# Mutating a minibinder against Gp37

The target is the Gp37 protein from Alphaproteobacteria.

Target sequence: MLETIAAQLRTAGDPIIAVELAENLDAVARGTASKSGTAFLVPWSERGRDNMLATGGFRQLVDVQFLVAVVIRYHADARGADRVALFENVKSSIEGVLAGWQPDPYADPMALVGGEASPLGNNVTVYVQTWQTTRYLEGAET

Starting binder: MRIEEIAEVIRKIVKKNRPKLEENGVDVEYILEKVEEALENPSLKSKEYLLAILIYLADILNQ

All structures and binding outcomes here are computed predictions, not measurements.

## K47→I

Q: Relative to the starting binder, would K47→I be expected to raise or lower binding?

A: Raise it, most likely. Position 47, on the binder's third helix, rests against target W44 before and after. Isoleucine probably suits that aromatic ring better than charged lysine does. This mutant becomes the working design.

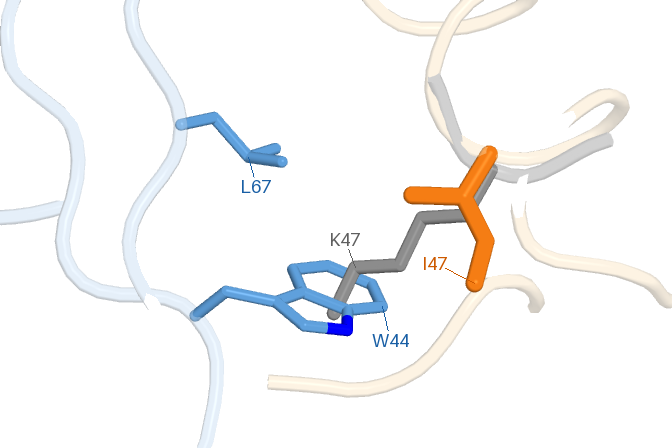
K47→I near target W44 and L67, with the old side chain gray, the new one orange and target residues blue. Here and below, any dashes link polar atoms that lie close in one sampled model; a bond that most other predictions lack is treated as absent in the text.

## M1→N/Y49→K/A52→L

Q: Is M1→N/Y49→K/A52→L predicted to raise, lower or preserve binding?

A: Lower it sharply, and no reliable bound structure emerges. Binder M1 lay against target L25, V42 and W44, Y49 against S118, and A52 against V126. Leucine may be too bulky at 52, but the three effects cannot be separated. The working design stays.

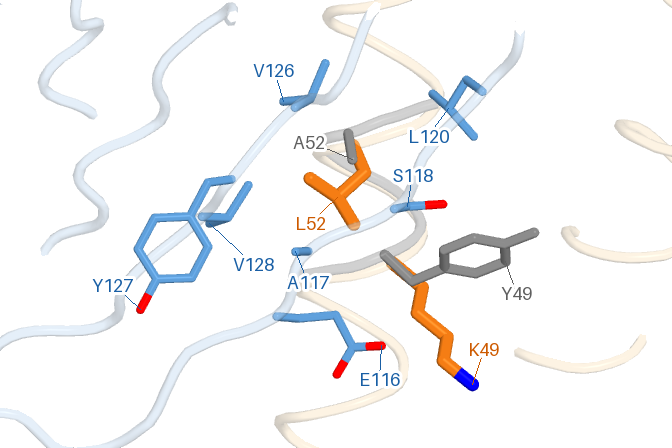
A52→L and Y49→K near target E116, S118, L120 and V126.

## E48→I

Q: In the model, does E48→I help or hurt?

A: It hurts badly, leaving the binder's placement uncertain. Binder E48 lies across target G115, E116 and V128 and hydrogen-bonds to T130. Isoleucine removes a like-charge pairing with E116 but cannot make that bond, which suggests this site needs a polar tip. E48 is retained.

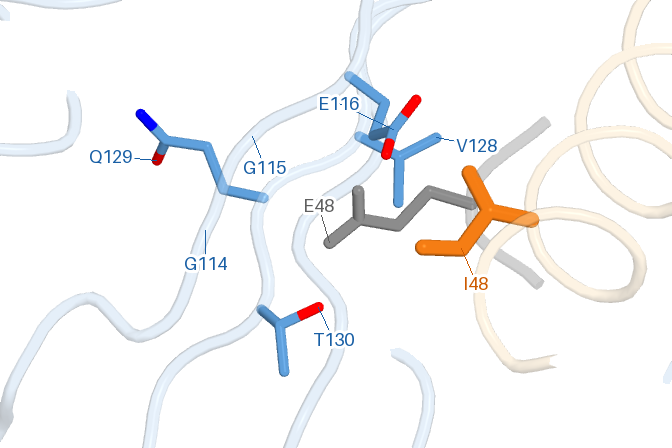
E48→I near target G115, E116, V128 and T130.

## V35→I

Q: Would V35→I be expected to raise or lower binding?

A: Neither; it likely leaves binding about unchanged. Position 35, on the binder's second helix, makes no lasting target contact with either side chain. The mutation is not kept.

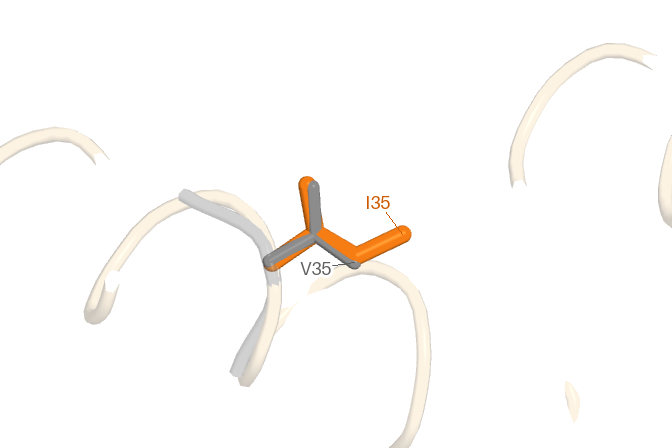
V35→I, with no target residue close enough to draw.

## E48→L/D59→E

Q: Does E48→L/D59→E raise, lower or preserve predicted binding?

A: Lowers it greatly, with no dependable binding mode. Leucine cannot replace binder E48's hydrogen bond to target T130, and lengthening D59 may disturb its salt bridge with target R73. The loss echoes E48→I, though either mutation could contribute. Both are dropped.

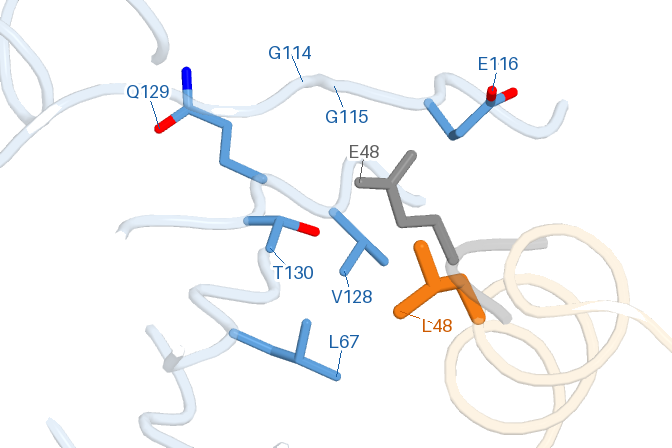
E48→L near target G115, E116, V128 and T130.

## L54→E/I55→V/Y56→W

Q: Is L54→E/I55→V/Y56→W predicted to help or hurt?

A: Hurt, and severely; the complex is no longer modelled convincingly. Binder L54 covered target L25, V28 and A29, an unwelcoming patch for a charge. I55 met target F40 and V126. Y56 touched target L120, G121 and V124 and hydrogen-bonded to L120's backbone, a fit tryptophan may not reproduce. No single cause is isolated, and none is kept.

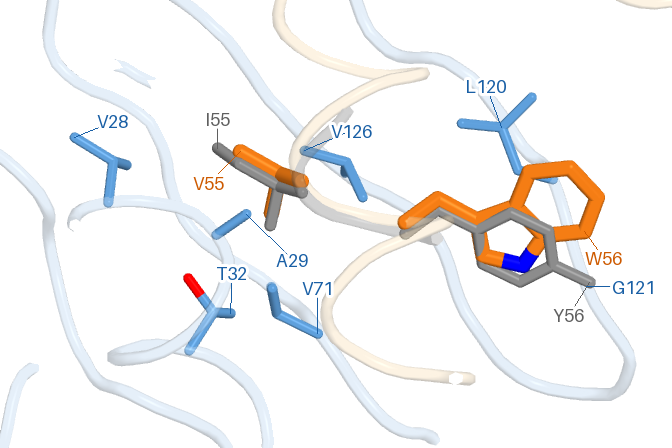
I55→V and Y56→W near target V28, V71, L120 and V126.

## I55→V

Q: Relative to the working design, would I55→V alone be expected to raise or lower binding?

A: Raise it, most likely. Valine keeps the contacts with target F40 and V126, while binder L51 reaches target A69 and binder N62 hydrogen-bonds to the backbone of A29. The smaller side chain may let the helix settle better. V55 is adopted, and the previous loss now points toward L54→E, Y56→W or the combination.

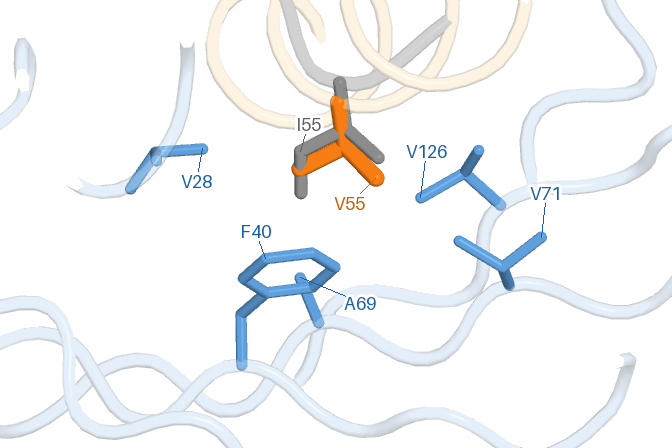
I55→V near target V28, F40, V71 and V126.

## M1→Y/I3→L/L51→I

Q: Is M1→Y/I3→L/L51→I predicted to raise, lower or preserve binding?

A: Lower it. Binder M1 touched target L25, V42, P43 and W44 and shared a backbone hydrogen bond with W44, while I3 grazed W44. Neither replacement holds a contact. I51 still meets target L67 but trades A69 for V128. The detached N-terminus is a plausible, unproven cause. The working design stands.

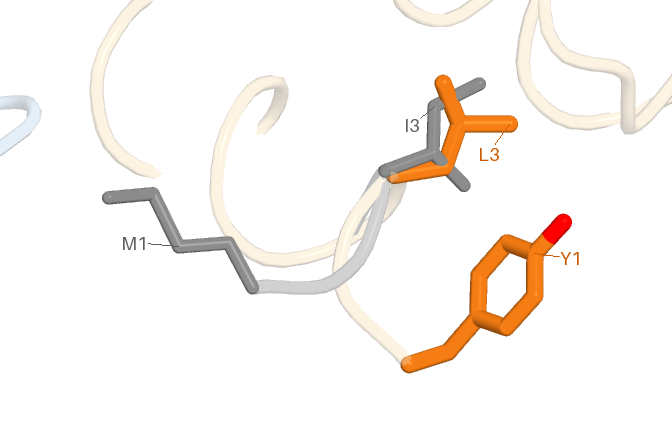
M1→Y and I3→L, with the old binder laid onto the new pose and no target residue close enough to draw.

## M1→S/R2→S/E48→Q

Q: In the model, does M1→S/R2→S/E48→Q help or hurt?

A: It helps. Binder Q48 keeps the hydrogen bond to target T130, adds one to the backbone of G114, and brings no negative charge near E116. S1 gives up methionine's wider contacts but still touches and backbone-bonds to target W44, which position 2 only brushes, as before. Glutamine is an appealing explanation, but it is not tested alone. All three carry forward.

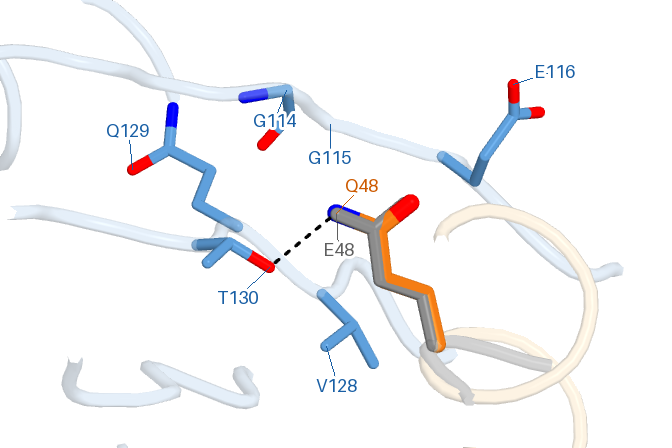
E48→Q near target G114, E116, V128 and T130.

## K45→H/Y56→Q

Q: Would K45→H/Y56→Q be expected to raise or lower binding?

A: Lower it, most likely by a wide margin. Binder H45 hydrogen-bonds to target E116, which lysine rested against. Q56 hydrogen-bonds to target S118, N122 and the V124 backbone, but lacks tyrosine's bond to the L120 backbone and its packing against G121 and V124. Binder S1 also leaves target W44. New polar contacts apparently do not make up for these losses, and neither mutation is kept.

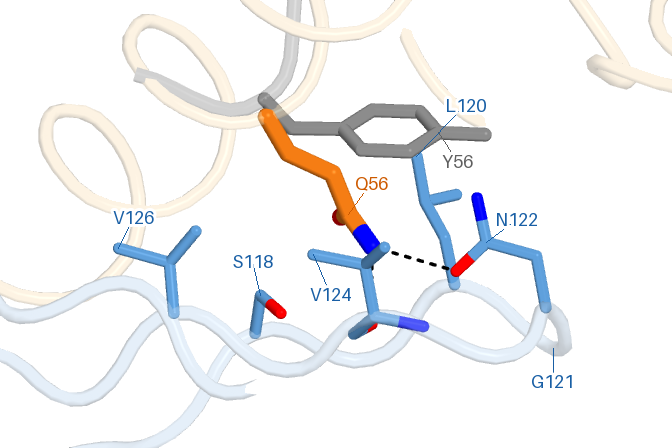
Y56→Q near target S118, L120, N122 and V124.

## Y49→I/L51→M

Q: Does Y49→I/L51→M raise, lower or preserve predicted binding?

A: Raises it. Binder position 49 shifts its contact from target S118 to E116. M51 keeps target L67 and exchanges A69 for V28 and V128. Flexible methionine may fill this hydrophobic space better, although the credit cannot be divided. Both join the working design.

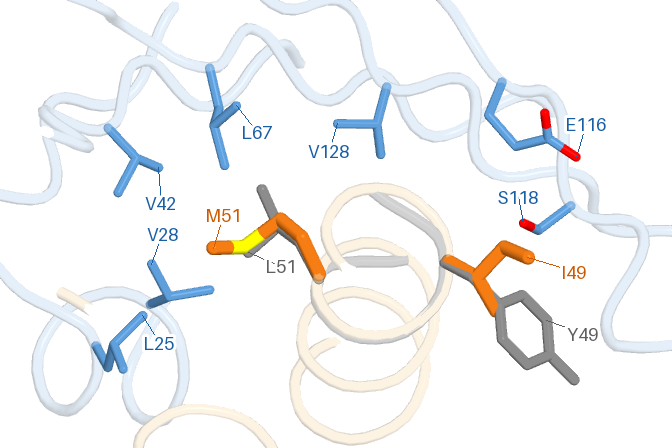
L51→M and Y49→I near target V28, L67, E116 and V128.

## D59→L

Q: Is D59→L predicted to help or hurt?

A: Help. Binder D59, near the end of the third helix, touched target A33 and formed a salt bridge with R73. Leucine instead lies against target S34 and V124. Nonpolar packing seems worth more here than the ion pair, perhaps because charged groups are costly to pull out of water. L59 is kept.

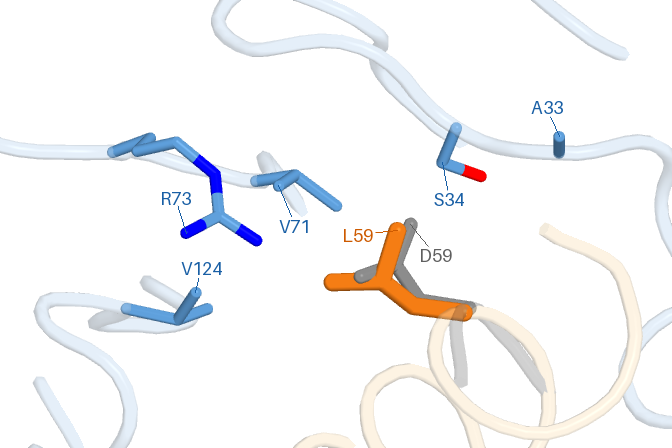
D59→L near target A33, S34, R73 and V124.

## L44→I

Q: Relative to the working design, would L44→I be expected to raise or lower binding?

A: Neither, most likely. Binder L44 sits against target V113 and T130, which isoleucine only skims. Loosening this contact appears to cost little, and leucine stays.

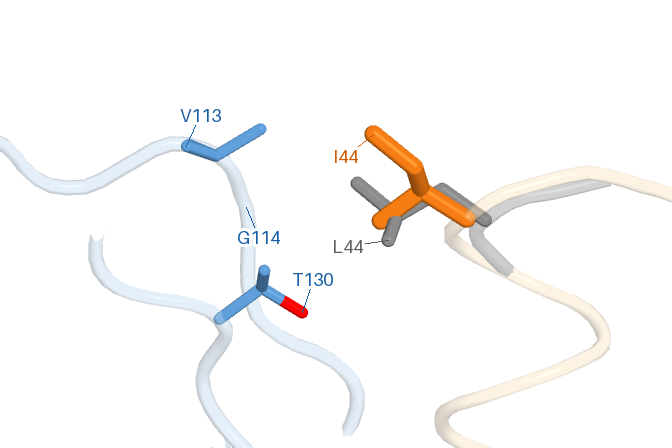
L44→I near target V113, G114 and T130.

## L54→Q/Y56→L/Q63→I

Q: Is L54→Q/Y56→L/Q63→I predicted to raise, lower or preserve binding?

A: Lower it drastically, with no trustworthy docking. Binder Q63 had no stable target contact, so suspicion falls on the other two. Glutamine brings a polar group to the position facing target L25, V28 and A29, and leucine cannot make Y56's hydrogen bonds to target N122 and the L120 backbone. The mutant is discarded.

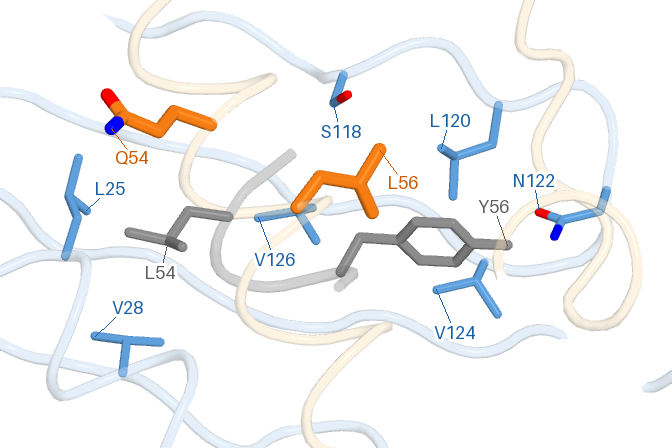
Y56→L and L54→Q near target L25, V28, L120 and N122.

## L59→R

Q: In the model, does L59→R help or hurt?

A: It hurts. The binder's arginine still touches target S34 and hydrogen-bonds to its backbone, but loses V124 and puts a positive charge near R73. Repulsion and lost packing probably outweigh the new bond. L59 remains.

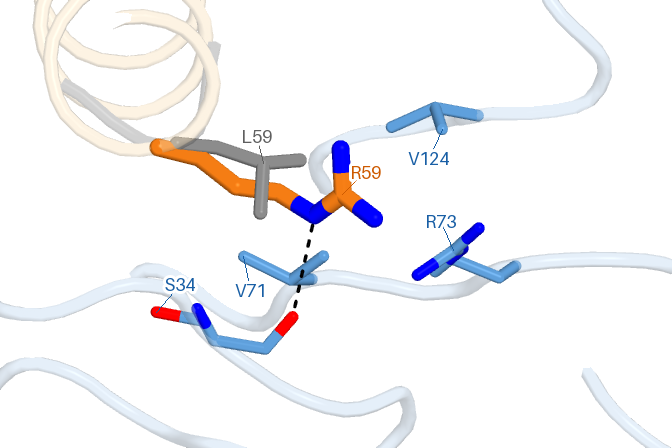
L59→R near target S34, V71, R73 and V124.

## L44→Y

Q: Would L44→Y be expected to raise or lower binding?

A: Neither; binding likely stays about the same. The binder's tyrosine keeps target V113 and T130 and adds packing and a hydrogen bond with Q65. These extra contacts bring no clear benefit, so L44 stays.

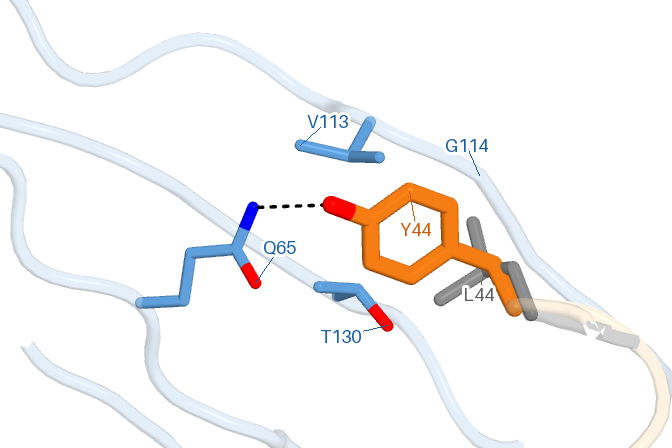
L44→Y near target Q65, V113 and T130.

## The best design and what Gp37 favors

The best design carries M1→S/R2→S/K47→I/E48→Q/Y49→I/L51→M/I55→V/D59→L. Its interface is modelled with confidence, and it is predicted to bind far better than the starting binder.

Final binder: SSIEEIAEVIRKIVKKNRPKLEENGVDVEYILEKVEEALENPSLKSIQILMAILVYLALILNQ

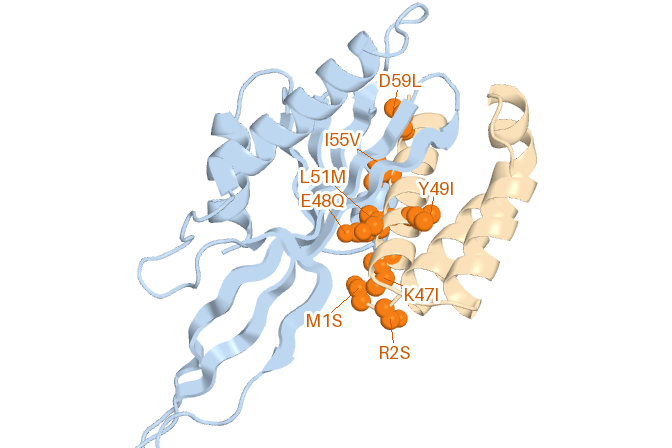
The final complex, with the target pale blue, the binder pale orange and side chains that differ from the start as orange spheres.

The predictions favor an interface carried by the binder's third helix, with a mostly hydrophobic face. Single mutations support isoleucine at 47 against target W44, compact valine at 55 against F40 and V126, and leucine at 59 against S34 and V124. Evidence from combined mutations is less direct, but favors methionine at 51 with isoleucine at 49, and keeping small A52 against target V126 and nonpolar L54 against L25, V28 and A29.

Two binder positions appear to need hydrogen bonding as well as packing. Position 48 favors a polar side chain that reaches target T130, with glutamine in the best design. Position 56 favors tyrosine against target L120 to V124, though it is never changed alone. At the binder's N-terminus, serine seems enough to keep contact with target W44, while positions 35 and 44 tolerate the substitutions tried.

The predictions argue against aliphatic residues at 48, polar or charged residues at 54, replacing Y56, and a positive charge at 59 beside target R73.